# Binding a methionine patch on a RelE/ParE family toxin

A methionine lies exposed on a helix of the target, a type II toxin-antitoxin system RelE/ParE family toxin from Roseburia inulinivorans. With a second methionine one turn away, it forms a greasy patch bordered by charged side chains. The binder is a 65-residue minibinder. All structures and binding outcomes here come from computation, and none has been measured.

Target sequence: MFKIIFYEDKNGKCELQRYLIELKRKADNGNKNARINLNKIVAYIDMLEEMGTRIGEPITKHLYGEIWELRPQGNRILYAYYENDTFILLHHFKKKTRKTPKRELEKAVNNLQDYRERMEK

Starting binder: SLRAIFRMVLELEEKYGEKVFRAALEAFVELLDKYTPEDEGAEFDVYVDMDGDEDNVRVEFRKRQ

Structure prediction before any mutation:
Amino acid sequence: MFKIIFYEDKNGKCELQRYLIELKRKADNGNKNARINLNKIVAYIDMLEEMGTRIGEPITKHLYGEIWELRPQGNRILYAYYENDTFILLHHFKKKTRKTPKRELEKAVNNLQDYRERMEK
Amino acid sequence: SLRAIFRMVLELEEKYGEKVFRAALEAFVELLDKYTPEDEGAEFDVYVDMDGDEDNVRVEFRKRQ
Repeated sequence: MFKIIFYEDKNGKCELQRYLIELKRKADNGNKNARINLNKIVAYIDMLEEMGTRIGEPITKHLYGEIWELRPQGNRILYAYYENDTFILLHHFKKKTRKTPKRELEKAVNNLQDYRERMEK
Repeated sequence: SLRAIFRMVLELEEKYGEKVFRAALEAFVELLDKYTPEDEGAEFDVYVDMDGDEDNVRVEFRKRQ
């Protein structure tokens, strides 16, 4: 069993939470695809919480350095392990290509560094 | 619920080991892509087929009627 933290920037904003709130709003208003996507993303996070990276492909994949990727169809969530059995969900984007674009990886790396600098004081 | 189905996947790992677990995860991922609001209240049964081929394990989740 692991802990899941959603990364927040210095202003307290969390892009993944914002996206999930929007999906829930659409689903609650009757959008069936939004409900399916919301449930799918939540299930992937629950699998990570329960098993960590042991869950394996195709659900999760190591990308580069400390950065891993959850792979719910249509979406990607970049995350990293951080001490004490904790995973930090760093960056979300909608999948448009098979390979993860360099800019998305760089954003996750930058967010991880920002988290460390603010939380390790 | 999806949490209940995932619990069945975890129970299959404990009972049958890694190969059945991998098949169960694959089945669960496929289910997630098609799980609709109409399914949220439904109960599911799990079926494991290992007959005749240890390398060809199949797992299926079926909505209970």

The methionines are the target's Met47 and Met51. The binder covers them with Phe6 and Leu10 from its first helix and Phe21 and Phe28 from its second. Each trial swaps binder residues in the incumbent, the best design so far.

## The polar rim

Trial 1, Arg7Lys + Glu40Tyr, is predicted to impair binding. Binder Arg7 has no steady partner, and Glu40 only grazes the target's Arg35 and Asn39. The variant cannot be placed reliably, which such faint contacts do not explain.

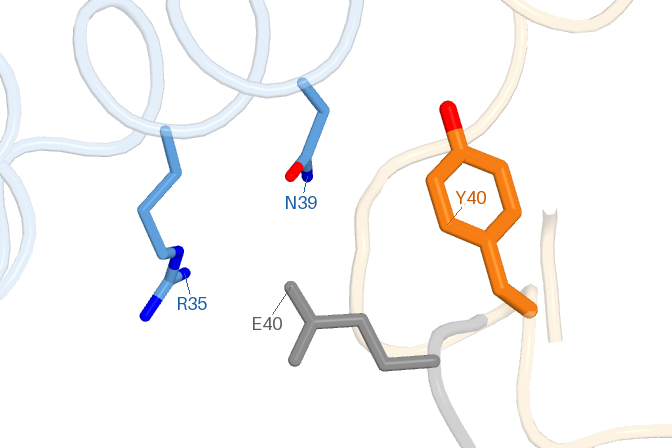
Glu40Tyr beside target Arg35 and Asn39, with the old side chain gray, the new one orange and target residues blue. The close-ups each come from a single predicted structure, whose polar contacts are dashed; the discussion ignores those that don't recur across predictions.

Trial 2, Arg3His + Arg22Leu, brings a large predicted loss. Binder Arg3 forms a salt bridge with target Asp46, while Arg22 hydrogen-bonds to the backbone of target Arg54 and Ile55. Histidine is shorter and mostly neutral, and leucine's side chain cannot donate hydrogen bonds. Either could be why no dependable complex emerges.

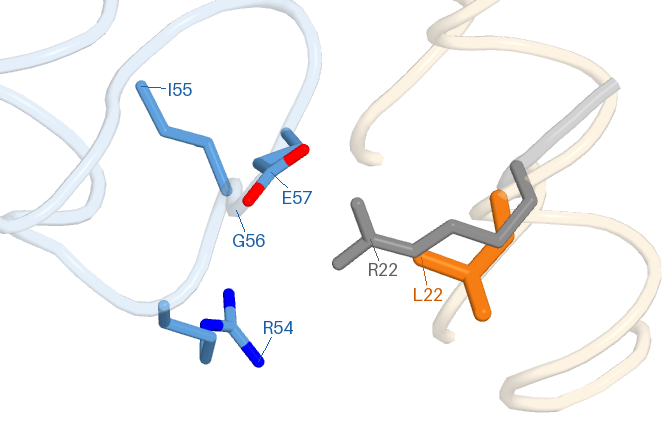
Arg22Leu with target Arg54, Ile55, Gly56 and Glu57.

In trial 3, Glu13Lys + Leu32Met is predicted to bind worse. Binder residue 13 gives up its salt bridge to target Arg54 and rests on Met51. Residue 32 trades target Ala43 for Lys40, adding a backbone hydrogen bond and keeping Tyr44. Binder Val29 also leaves target Ile59. Like charges near Arg54 may hurt, as may the altered packing.

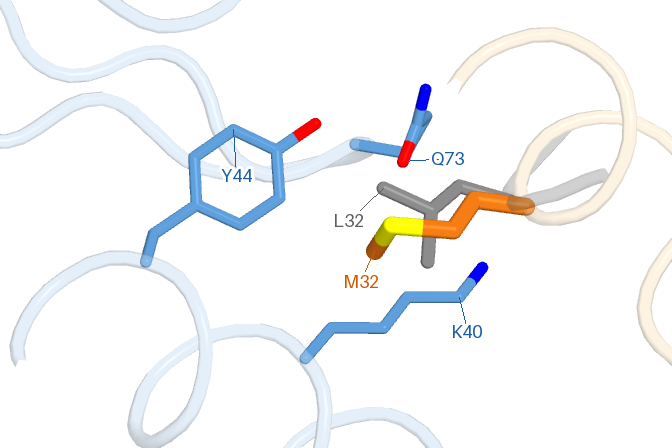
Leu32Met with target Lys40, Tyr44 and Gln73, the old binder laid onto the new pose.

Trial 4, Asp33Pro + Tyr47Ile, is predicted to be severely damaging. Binder Asp33 pairs with target Lys40 and touches Gln73, whereas the binder's Tyr47, on a strand, has no lasting target contact. Proline removes the charge and may distort the second helix. The resulting pose is uncertain.

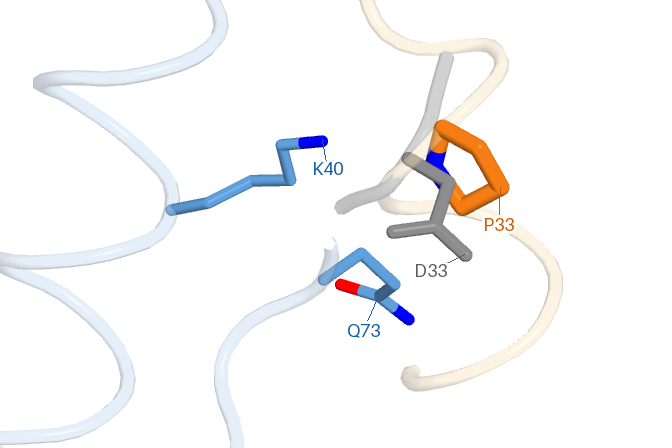
Asp33Pro with target Lys40 and Gln73.

## The hydrophobic face

For trial 5, Leu10Tyr + Leu32Phe, the prediction is much weaker binding. Binder Leu10 lies against target Glu50 and Met51, and Leu32 against Ala43 and Tyr44. Aromatic rings may be too bulky here, although without a trustworthy pose that remains a guess.

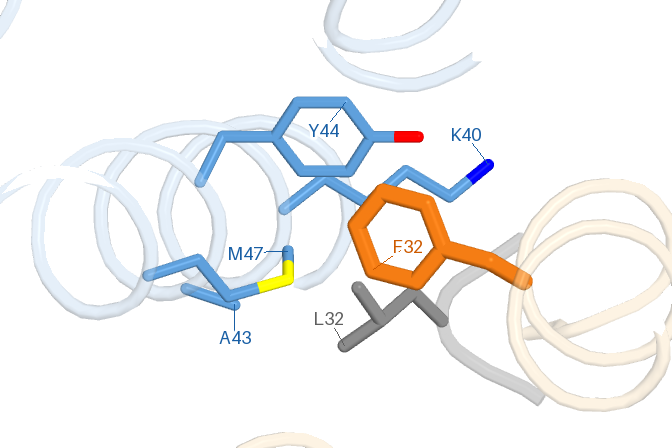
Leu32Phe with target Lys40, Ala43, Tyr44 and Met47.

Trial 6, Arg22Tyr + Leu25Val, is predicted to impair binding greatly, leaving the docking unresolved. Tyrosine cannot reproduce arginine's array of donors toward the target backbone, and valine has less reach than the leucine that meets target Ile59.

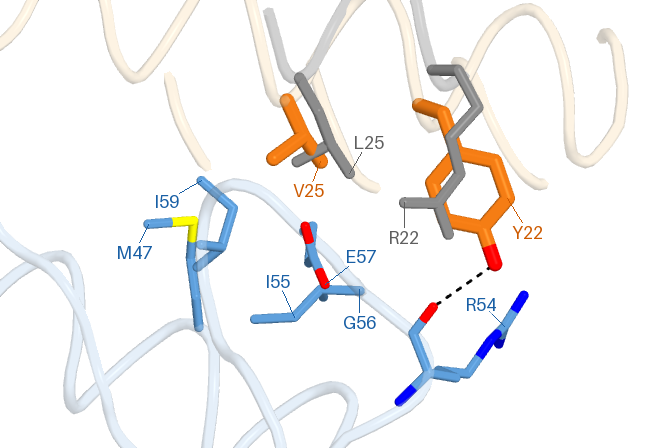
Arg22Tyr + Leu25Val with target Met47, Ile59 and the stretch from Arg54 to Glu57.

In trial 7, Phe6Leu + Glu40Gln is predicted to be tolerated, with binding about unchanged. Binder Phe6 covers target Met47 and Glu50; leucine keeps Met47 and reaches Asp46 and Met51. Binder Gln40 remains marginal, while Arg3 adds salt bridges to target Glu49 and Glu50. A smaller hydrophobe seems able to serve at position 6, but the incumbent stays.

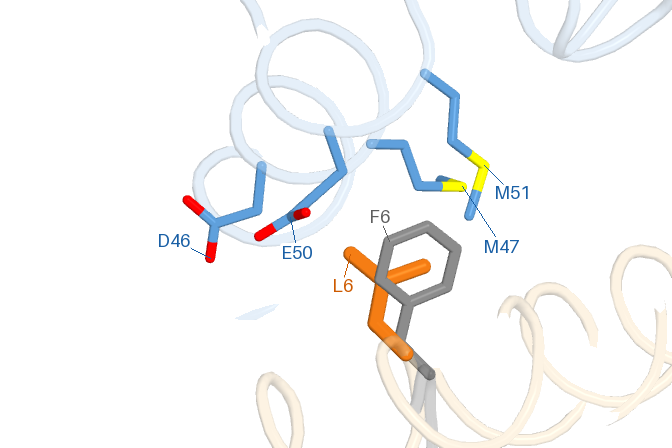
Phe6Leu with target Asp46, Met47, Glu50 and Met51.

Trial 8, Arg3Lys + Val29Ile, is predicted to improve binding. Binder residue 3 loses its salt bridge and only brushes target Asp46. Residue 29, now one carbon larger, keeps target Ile59 and adds Pro58. Fuller packing on this loop is a plausible cause, though neither swap is tested alone. Both enter the incumbent.

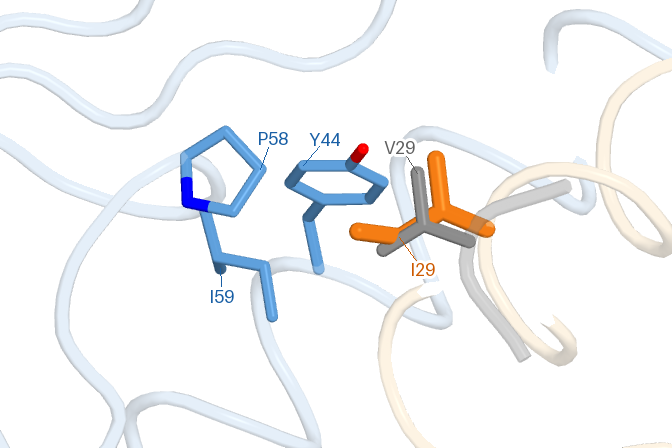
Val29Ile with target Tyr44, Pro58 and Ile59.

A steep predicted loss follows Phe28Met + Tyr35Glu in trial 9. Binder Phe28 sits on target Met47, and Tyr35 lightly touches Ile36. Aromatic rings pair well with methionine sulfur, so removing one may matter, but the variant yields no credible arrangement to inspect.

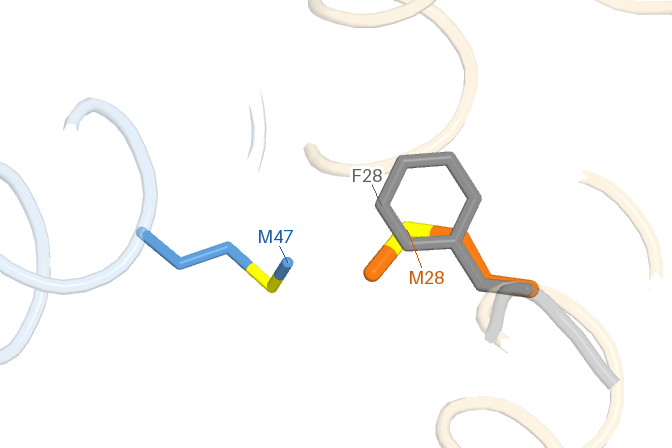
Phe28Met with target Met47.

## The flanks of the patch

Trial 10, Lys3Asn + Arg22Phe, is predicted to bind far worse, with no settled pose. Binder Lys3 has little contact to lose, so suspicion falls on Arg22, whose hydrogen bonds to the backbone of target Arg54 and Ile55 are impossible for phenylalanine.

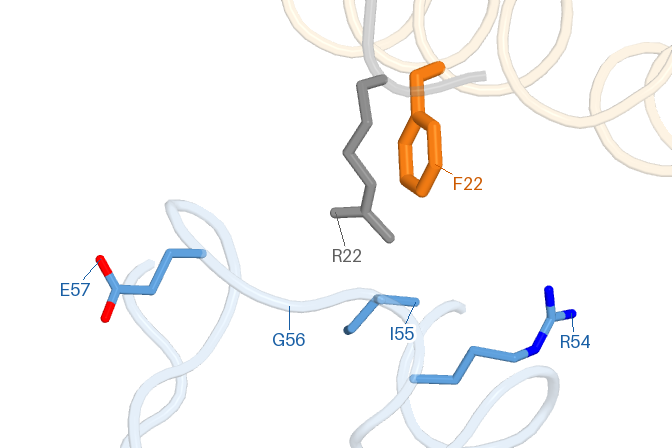
Arg22Phe with target Arg54, Ile55, Gly56 and Glu57.

Trial 11, Leu10Lys + Arg22Ile, is predicted to be highly damaging. It puts a charge where the binder meets target Met51 and again removes the backbone hydrogen bonds. As with every replacement of binder Arg22, the placement becomes doubtful, although each comes with a second swap.

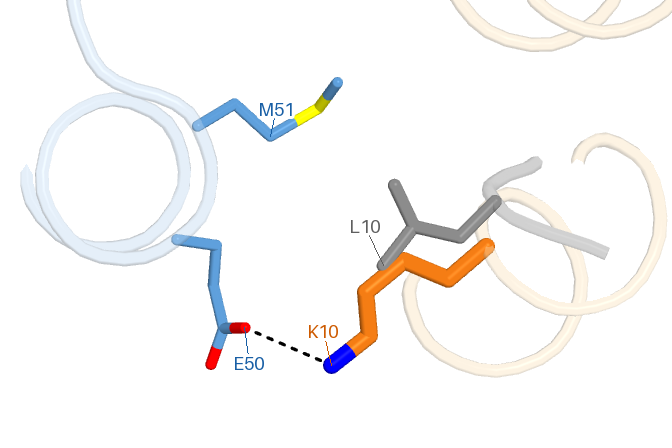
Leu10Lys with target Glu50 and Met51.

Leu32Ile + Asp33Pro, in trial 12, gives a large predicted loss. Binder residue 32 shifts from target Ala43 to Lys40 while keeping Tyr44. Proline at 33 breaks the salt bridge to Lys40 and scarcely reaches it or Gln73. A new bridge from binder Arg7 to target Glu50 apparently cannot compensate.

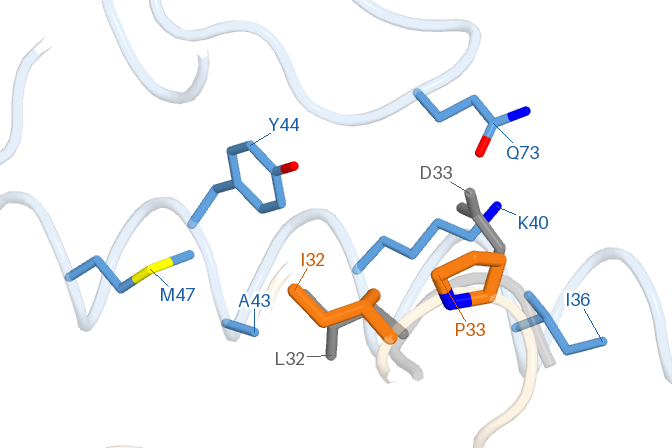
Leu32Ile + Asp33Pro with target Ile36, Lys40, Ala43, Tyr44, Met47 and Gln73.

Trial 13, Phe6Arg + Leu10Lys, is predicted to impair binding. Binder Arg6 bridges to target Asp46 and Glu50 and still touches Met47, but loses the phenylalanine's contact with Ile55. Lys10 all but lets go of target Glu50 and Met51. New salt bridges seem a poor exchange for hydrophobic cover.

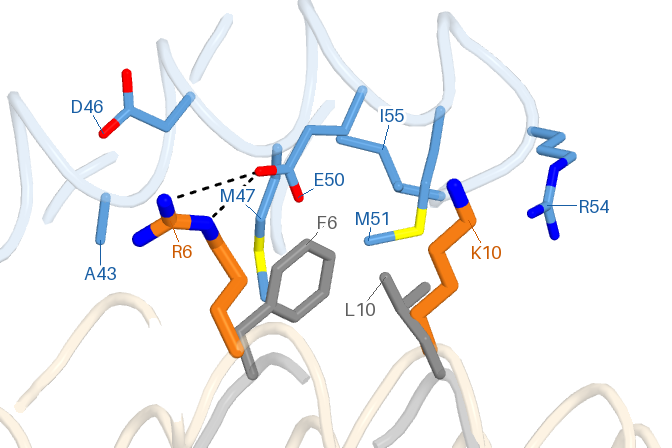
Phe6Arg + Leu10Lys with target Ala43, Asp46, Met47, Glu50, Met51, Arg54 and Ile55.

## The ends of the binder's helices

In trial 14, Glu13Leu + Leu31Phe is predicted to be advantageous. Binder residue 13 exchanges its salt bridge with target Arg54 for glancing contact with Arg54 and Met51. Residue 31 has no steady target contact before or after. Elsewhere, binder Lys3 and Arg7 gain bridges to target Glu49 and Glu50, respectively, while some packing is lost, including Ile29 on target Pro58. The swapped residues' own contacts do not explain the result. Both swaps are carried forward.

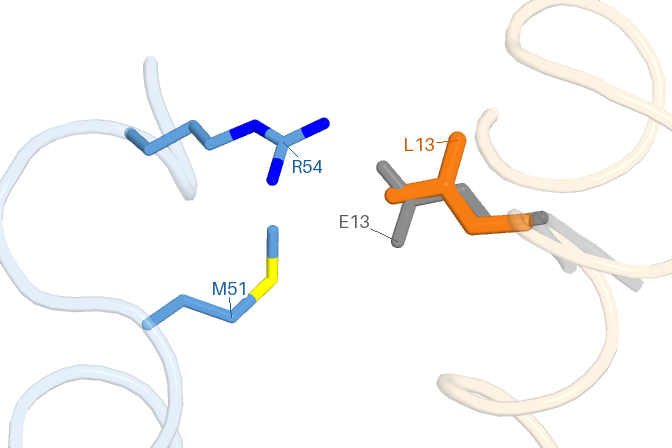
Glu13Leu with target Met51 and Arg54.

Trial 15, Phe6Asp + Tyr35Ser, is predicted to bind much worse, and its position on the target is unclear. Binder Phe6 by now spans target Met47, Glu50, Met51 and Ile55, and Tyr35 has a backbone hydrogen bond with Asn39. Aspartate probably suits neither the methionines nor the acids beside them.

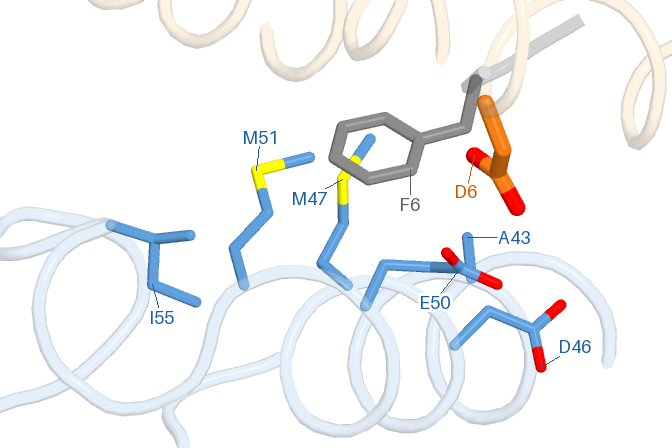
Phe6Asp with target Ala43, Asp46, Met47, Glu50, Met51 and Ile55.

Trial 16, Leu32Ile + Glu54Pro, delivers a predicted gain. Binder Leu32 has a backbone hydrogen bond with target Asn39 and touches Lys40 and Ala43; isoleucine simply nestles against Asn39 and Lys40. Binder Pro54 lies in a loop without steady target contact and might stiffen it. The contacts offer no clear cause, but the result points to Asp33Pro as the likelier problem in trial 12. This variant becomes the incumbent.

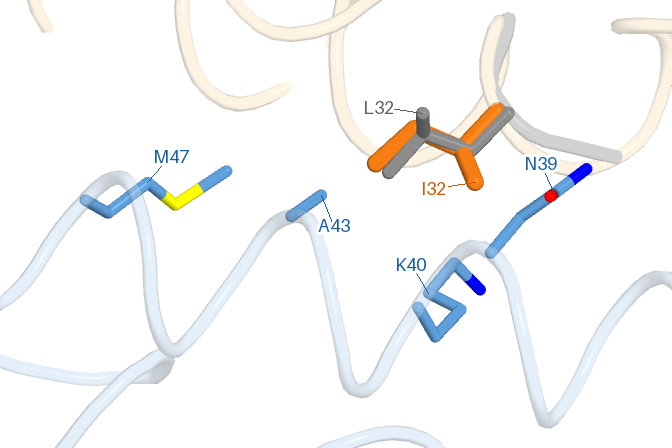
Leu32Ile with target Asn39, Lys40, Ala43 and Met47.

With Leu10Tyr + Phe21Tyr in trial 17, predicted binding falls sharply. Both binder positions keep touching target Met51, and Tyr21 adds a hydrogen bond to the backbone of Ile55. However, binder Phe6 leaves target Ile55, Leu25 moves from Met47 to Ile59, and Arg22 switches a backbone bond from Arg54 to Glu57. The added bulk and hydroxyls may unseat neighboring side chains.

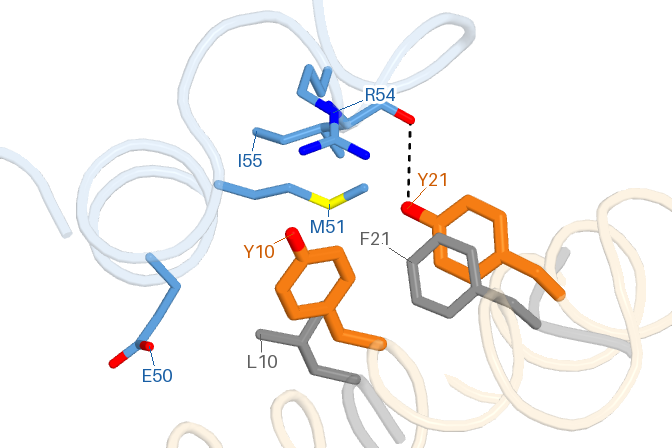
Leu10Tyr + Phe21Tyr with target Glu50, Met51, Arg54 and Ile55.

Trial 18, Lys3Arg + Ile32Leu, restores two starting residues and is predicted to bind worse. Binder Arg3 forms salt bridges with target Asp46, Glu49 and Glu50, where lysine bridges only to Glu49. Leu32 keeps target Lys40 and exchanges Asn39 for Ala43. The contacts leave the loss unexplained, but show that extra salt bridges need not improve a prediction.

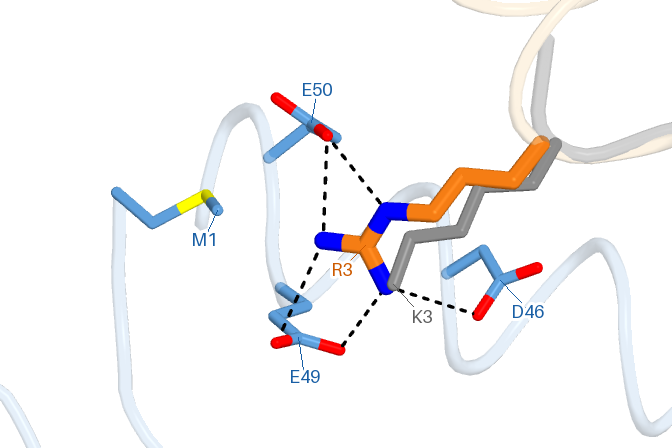
Lys3Arg with target Met1, Asp46, Glu49 and Glu50.

Trial 19, Leu13Trp + Ile32Gln, is predicted to be very damaging and gives no convincing complex. Tryptophan adds bulk where the binder only skims target Met51 and Arg54. Glutamine puts a polar group where isoleucine lies against target Asn39 and Lys40. Either may be responsible.

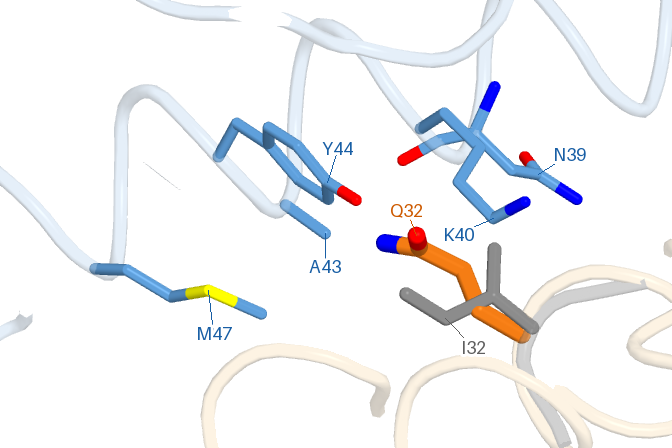
Ile32Gln with target Asn39, Lys40, Ala43, Tyr44 and Met47, the variant laid onto the earlier design's pose.

## What the target asks of a binder

The best design is the incumbent from trial 16, carrying Arg3Lys + Glu13Leu + Val29Ile + Leu31Phe + Leu32Ile + Glu54Pro. It is predicted to bind far better than the start, with a confidently modelled interface.

Final binder: SLKAIFRMVLELLEKYGEKVFRAALEAFIEFIDKYTPEDEGAEFDVYVDMDGDPDNVRVEFRKRQ

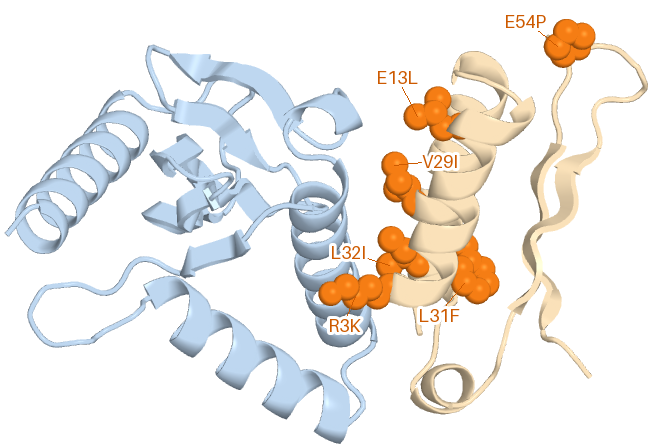
The final complex, with the target pale blue, the binder pale orange and side chains that differ from the start as orange spheres.

Because the swaps come in pairs, preferences at single positions are inferences. The predictions favor hydrophobic cover for target Met47, Met51 and Ile55, supplied by binder Phe6, Leu10, Phe21, Leu25 and Phe28, with leucine also tolerated at 6. At the edges they favor isoleucine at binder position 29, against target Ile59, and at 32, against Asn39 and Lys40.

Around this core, they favor keeping binder Arg22 on the backbone of target Arg54 and Ile55, and binder Asp33 paired with target Lys40. Binder Lys3 and Arg7 complement the target's acidic Glu49 and Glu50, while the salt bridge from binder position 13 appears dispensable.

The predictions disfavor charges at binder positions 6 and 10, tyrosine around target Met51, aromatic or polar side chains at binder position 32, proline at 33, and hydrophobic or aromatic replacements for Arg22.